The target is a transcriptional regulator of the BlaI/MecI/CopY family from Actinomycetota, or possibly one domain of it. The site in question runs from the end of a helix through a short loop and along a pair of strands.

Target sequence: MAKKPVLEMKIMDILWDAGTGLTPGEVRDRMGVEHQVAYTTVMTVMVRLLKKGRLARTRRGRAYSYEPTENRAEYVARRMEELLHAAGDRSTALARFLENLSASERHDVRRALDEQ

Starting binder, a nanobody (VHH) of 125 residues: QVQLVESGGGSVQAGGSLRLSCVASGDTLSSRPMGWFRQAPGKEREGVAALRAPTGHTYYADSVKGRFTVSLDNAKNTVYLQMNSLKPEDTALYYCAAAPFPGVISLVAEDYGYWGQGTQVTVSA

This is the structural model for those sequences.
Amino acid sequence: MAKKPVLEMKIMDILWDAGTGLTPGEVRDRMGVEHQVAYTTVMTVMVRLLKKGRLARTRRGRAYSYEPTENRAEYVARRMEELLHAAGDRSTALARFLENLSASERHDVRRALDEQ
Amino acid sequence: QVQLVESGGGSVQAGGSLRLSCVASGDTLSSRPMGWFRQAPGKEREGVAALRAPTGHTYYADSVKGRFTVSLDNAKNTVYLQMNSLKPEDTALYYCAAAPFPGVISLVAEDYGYWGQGTQVTVSA
Repeated sequence: MAKKPVLEMKIMDILWDAGTGLTPGEVRDRMGVEHQVAYTTVMTVMVRLLKKGRLARTRRGRAYSYEPTENRAEYVARRMEELLHAAGDRSTALARFLENLSASERHDVRRALDEQ
Repeated sequence: QVQLVESGGGSVQAGGSLRLSCVASGDTLSSRPMGWFRQAPGKEREGVAALRAPTGHTYYADSVKGRFTVSLDNAKNTVYLQMNSLKPEDTALYYCAAAPFPGVISLVAEDYGYWGQGTQVTVSA
């Protein structure tokens, strides 16, 4: 059985890959066949993600269709910001992060900053 | 207790524009998800647009994307629905709604706990 954080991330990955809104049944169907998670569990987690503001929903027929409020890059950027705020010493955390980038990643960061 | 009052409805020819306003009292809108809904005669109420303050994330029904824009003016405690390129199919009673919990972005009426009285929009061919 998937743990709660693993299940939330699995659901988000499915929704990001879909590129369109999905119902809980459609999400469950895409999880694969090995010891599938119960429909009600998928629905409960998706409602929780809605209440956290990570999903939006609309009615589609008699079901609700859910889609992410952030694309994958937006989510990762927000998580990076949260980690920086938690760091205490942001300057040190940023320096260490930049030291571990590849040359191409450093180039991408420089280009992004220059395009500000 | 949040009280919501819509205004700005009226009659317009197809292709025209209207701006709906929803003024809140009793609480600030900057902390609450807001939604616009509509109900045409003989149809169920449907979600049109949603906005999550303070992040400004918006979500629209497919039928109005590119034509309608929801926005918030914190200073006036007012949410707007700018409706452009109006079609006869947009004719409906339009409602403003607020969710009881922060973070929700939804076009599902059941996610909302506070409702305005509605303002009529009529679009003639």

Every structure and binding effect described here is computed, and none is measured. Residues are numbered sequentially along each chain, without an antibody numbering scheme.

In the starting model, the binder's CDR2 supplies R52, which hydrogen-bonds to the backbone of target G53, and Y59, which lies against target A56, R57 and E67. In CDR3, I105 and L107 make backbone hydrogen bonds with target R57, and V108 rests on target R57, T58 and Y64. Binder E110 and D111 form salt bridges with target R59 and R57, respectively. Each mutant is made from the best design so far and compared with it.

The verdict on the H57Y mutant is an improved predicted binder. The CDR2 histidine only grazes target T69, whereas the tyrosine packs against it, and binder Y59 gains a contact with target T58. The larger ring probably covers this edge of the site more fully. H57Y is carried forward.

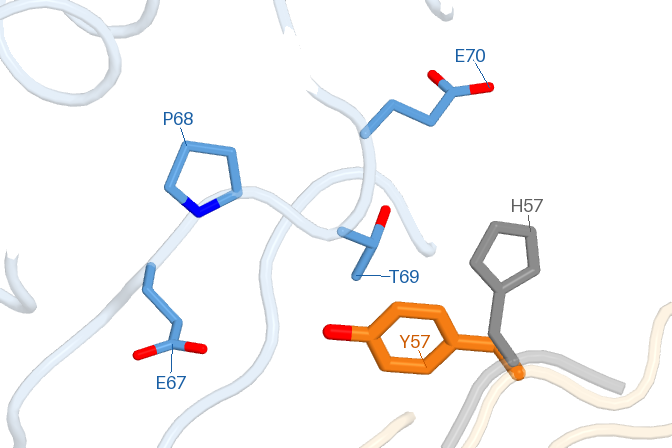
Binder H57Y beside target E67, P68, T69 and E70, with the old side chain gray, the new one orange and target residues blue. These views use one predicted model apiece and draw its polar contacts as dashes; the text goes by what most predictions agree on, which may be fewer bonds.

With S106G applied, predicted binding is greatly reduced. The CDR3 serine has only a glancing contact with target R57, yet the glycine mutant has no reliable pose. Position 106 lies between the two residues that bond to the target's backbone, so the flexibility of glycine may unsettle that pairing.

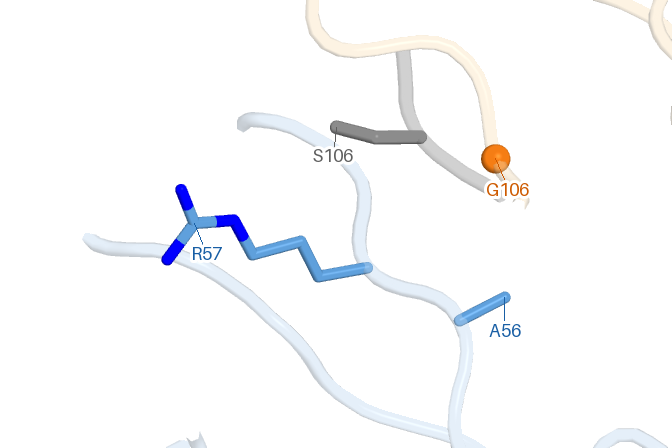
Binder S106G with target A56 and R57.

In the F101D/G103L/I105V mutant, the modelled hold on the target is far weaker. Of these CDR3 residues, F101 has no steady contact, G103 skims target L50 through G53, and I105 packs on target A56 while bonding to the backbone of target R57. The mutant cannot be placed with confidence. Leucine may crowd the helix end, but no one mutation can be singled out.

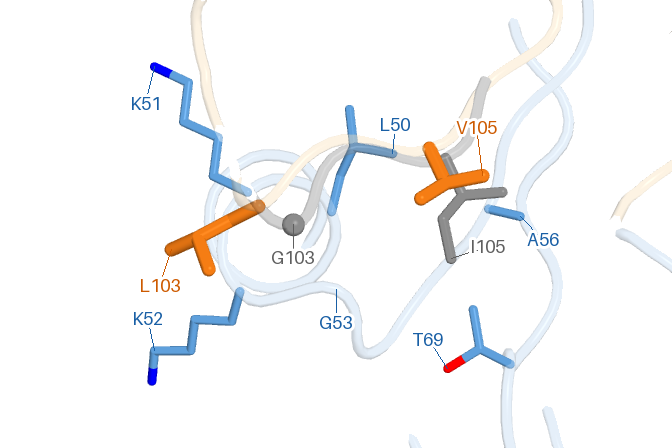
Binder G103L/I105V, laid onto the earlier pose, with target L50 through G53, A56 and T69.

The Y59S substitution sharply reduces predicted affinity. The binder's tyrosine spreads across target A56, R57, T58 and E67, and with serine there is no dependable pose. Serine keeps a hydroxyl but loses the ring, which suggests that a broad, flat side chain suits the face of these strands.

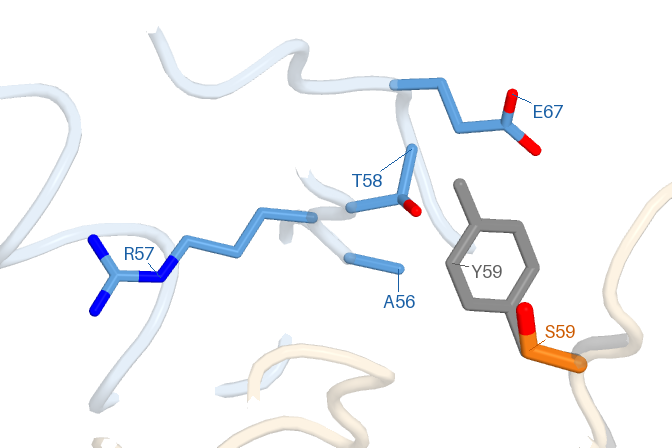
Binder Y59S, laid onto the earlier pose, with target A56, R57, T58 and E67.

Mutant G103R has far lower predicted affinity than the best design so far, and no convincing pose. The binder's glycine passes close to target L50, K51, K52 and G53. Arginine may be too bulky there, may be repelled by the lysines, or may disfavor a turn that glycine allows.

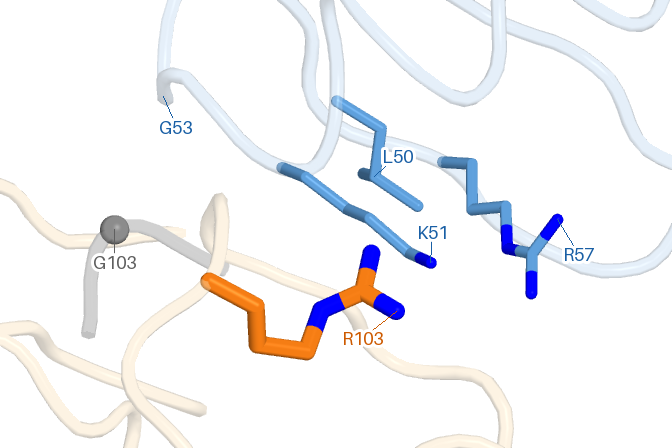
Binder G103R, laid onto the earlier pose, with target L50, K51, G53 and R57.

For Y57I/Y59G, the prediction is a badly impaired binder. The mutations remove both the ring on target T69 and the ring covering target A56, R57, T58 and E67, and no clear pose remains. Given the Y59S result, losing binder Y59 could be explanation enough, so the effect of isoleucine is unknown.

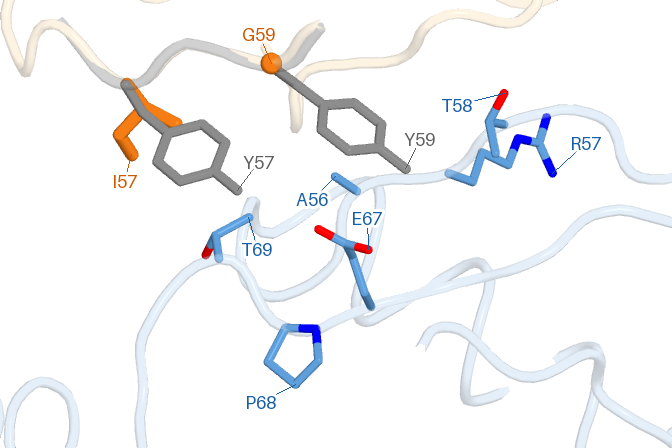
Binder Y57I/Y59G, laid onto the earlier pose, with target A56 through T58 and E67 through T69.

With T28I/R32Y/I105V applied, binding is predicted to be enhanced. The binder's CDR1 positions 28 and 32 have no steady target contact before or after. Valine at 105 keeps both the packing on target A56 and the backbone bond to target R57. These contacts do not explain the gain, and all three mutations are carried forward together. Since valine is tolerated here, F101D or G103L is the likelier cause of the earlier triple mutant's decline.

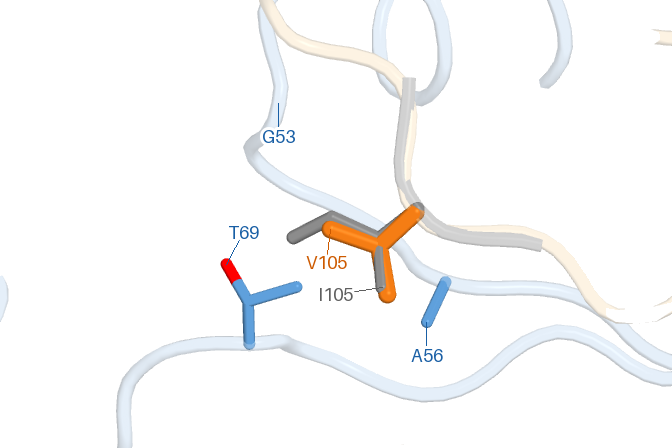
Binder I105V with target G53, A56 and T69.

In the Y57K/E110D mutant, the computed hold is much weaker, and the binder has no settled position. Lysine replaces the ring on target T69 with a flexible, charged chain. Aspartate shortens the acid that pairs with target R59, keeping its charge but reducing its reach. Either change could contribute.

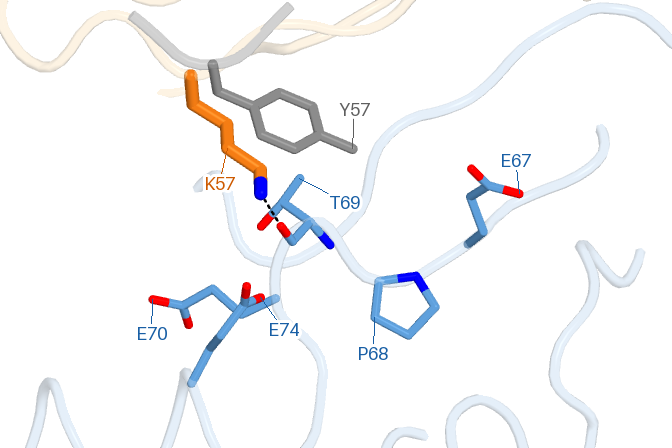
Binder Y57K with target E67 through E70 and E74.

The Y59R/S106A substitutions greatly lower predicted affinity. In the best design so far, binder Y59 packs on target A56, R57 and E67, and binder S106 brushes target R57. The mutant yields no trustworthy pose. Although arginine could in principle pair with target E67, it lacks the aromatic ring and brings a like charge near target R57. Alanine's share of the loss cannot be separated.

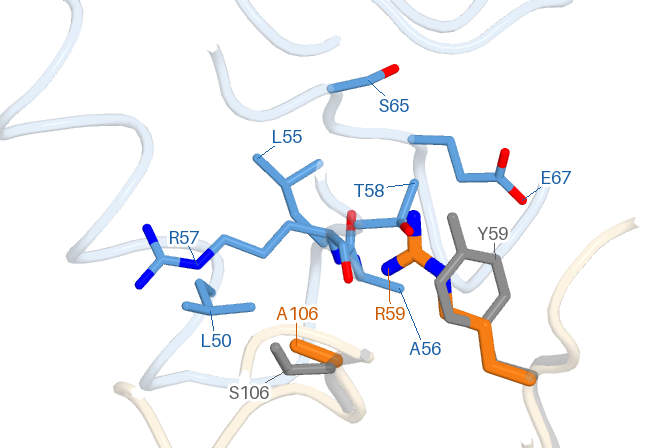
Binder Y59R/S106A, laid onto the earlier pose, with target L50, L55 through T58, S65 and E67.

Mutant L107D falls far below the best design so far in predicted affinity. The binder's leucine packs on target T58 while its backbone bonds to target R57, and with aspartate the pose is uncertain. Aspartate is costly to shield from water and poorly suited to strand geometry, so it plausibly harms both interactions, even with target arginines nearby.

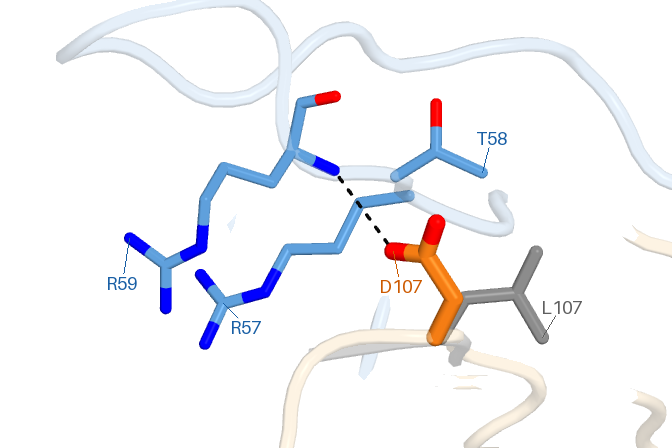
Binder L107D with target R57, T58 and R59.

The predicted verdict on Y59I/V105Y/V108S is a severely impaired binder. The mutant takes the ring from binder position 59, puts a bulky one where valine meets target A56, and swaps the valine on target R57, T58 and Y64 for a small polar residue. No reliable pose emerges, and with three packing positions altered at once the cause cannot be assigned.

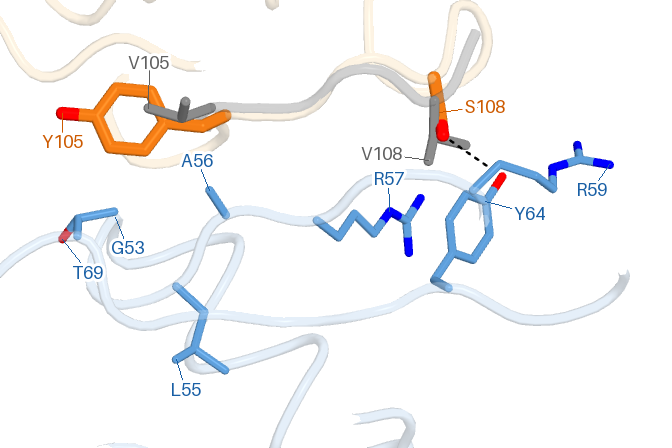
Binder V105Y/V108S with target G53, L55 through R57, R59, Y64 and T69.

With D111E applied, binding is expected to be much reduced. Glutamate keeps the salt bridge with target R57, but binder F101, which packs on target K51 in the best design so far, loses that contact. The extra methylene may shift CDR3 as the bridge forms, though the contacts explain so large a drop only in part.

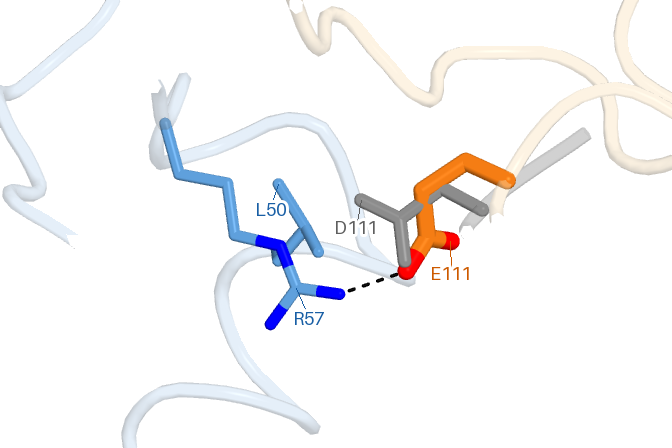
Binder D111E with target L50 and R57.

In the R52N/Y59H mutant, the predicted hold is far weaker and no pose is well defined. Binder R52 packs on target G53 and bonds to its backbone, which the shorter asparagine may be unable to reach. Histidine offers target A56, R57 and E67 a smaller, more polar ring than tyrosine. The two effects cannot be told apart.

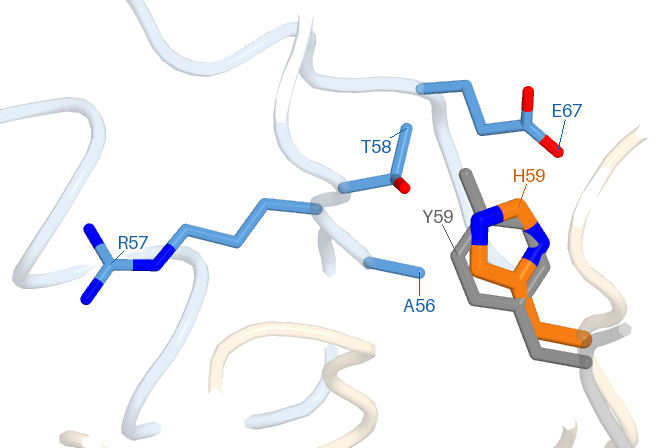
Binder Y59H with target A56, R57, T58 and E67.

The P54S/F101S substitutions enhance predicted affinity. Binder position 54, in CDR2, makes no steady contact as either residue. Serine at 101 gives up the phenylalanine's contact with target K51, while binder V104 now packs on target L50 and K51. CDR3 may settle differently against the helix, although neither mutation can be credited alone. The result also suggests that the F101 contact is not essential in itself. Both mutations are carried forward.

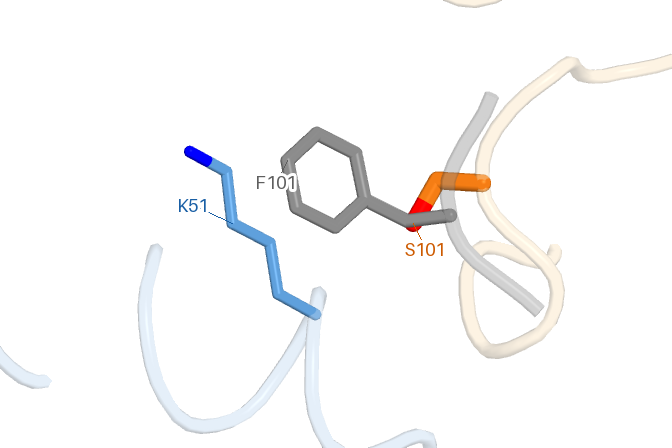
Binder F101S with target K51.

Mutant V105M/E110D has much lower predicted affinity than the best design so far. Methionine keeps the valine's interactions with target A56 and R57 and also reaches target T69, and binder Y57 gains a hydrogen bond to target E67. Aspartate at 110, however, loses the salt bridge with target R59. That loss is the most evident suspect and fits the Y57K/E110D result, but E110D is never tested alone.

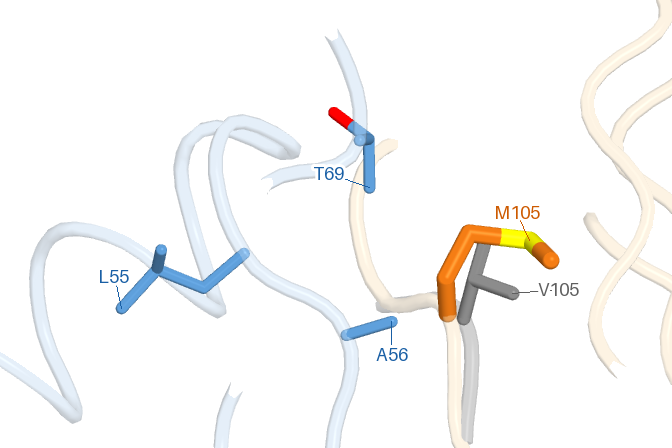
Binder V105M with target L55, A56 and T69.

For P100S, the prediction is a roughly equivalent binder. Neither proline nor serine at this CDR3 position has a steady target contact. Hydrogen bonds appear from binder R52 to target T69 and from binder Y57 to target E67, but bring no clear gain, perhaps because exposed polar groups are about as well satisfied by water. The mutation is not carried forward.

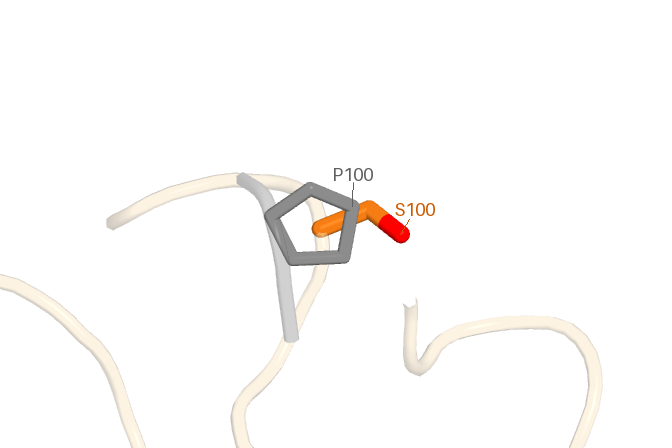
Binder P100S, with no target residue close enough to be drawn.

The best design overall carries T28I/R32Y/P54S/H57Y/F101S/I105V. It is predicted to bind far better than the starting nanobody, with a confidently modelled interface.

Final sequence: QVQLVESGGGSVQAGGSLRLSCVASGDILSSYPMGWFRQAPGKEREGVAALRASTGYTYYADSVKGRFTVSLDNAKNTVYLQMNSLKPEDTALYYCAAAPSPGVVSLVAEDYGYWGQGTQVTVSA

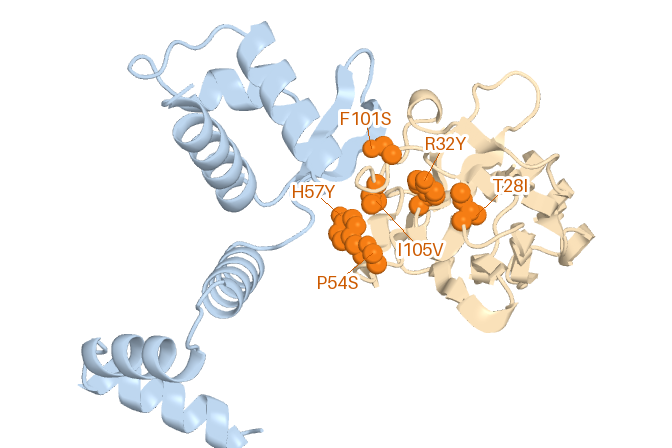
The whole final complex, with the target pale blue, the binder pale orange and the side chains that differ from the start as orange spheres.

The predictions favor a binder whose CDR3 pairs with the backbone of target R57 through positions 105 and 107, with nonpolar side chains around that pairing. Binder V104 meets target L50 and K51, V105 meets target A56, L107 meets target T58, and V108 meets target R57, T58 and Y64. The two target arginines appear to want acids of particular lengths: binder E110 for R59 and D111 for R57. In CDR2, the models favor tyrosine at 57, over target A56 and T69, and tyrosine at 59, across target A56, R57, T58 and E67, while R52 holds the backbone of target G53.

The changes to avoid, on these predictions, are bulk or positive charge at binder position 103, glycine at 106, an acid at 107, and swapping aspartate and glutamate in either salt bridge. Every mutant lacking binder Y59 also fares far worse, though only the serine replacement is tested alone.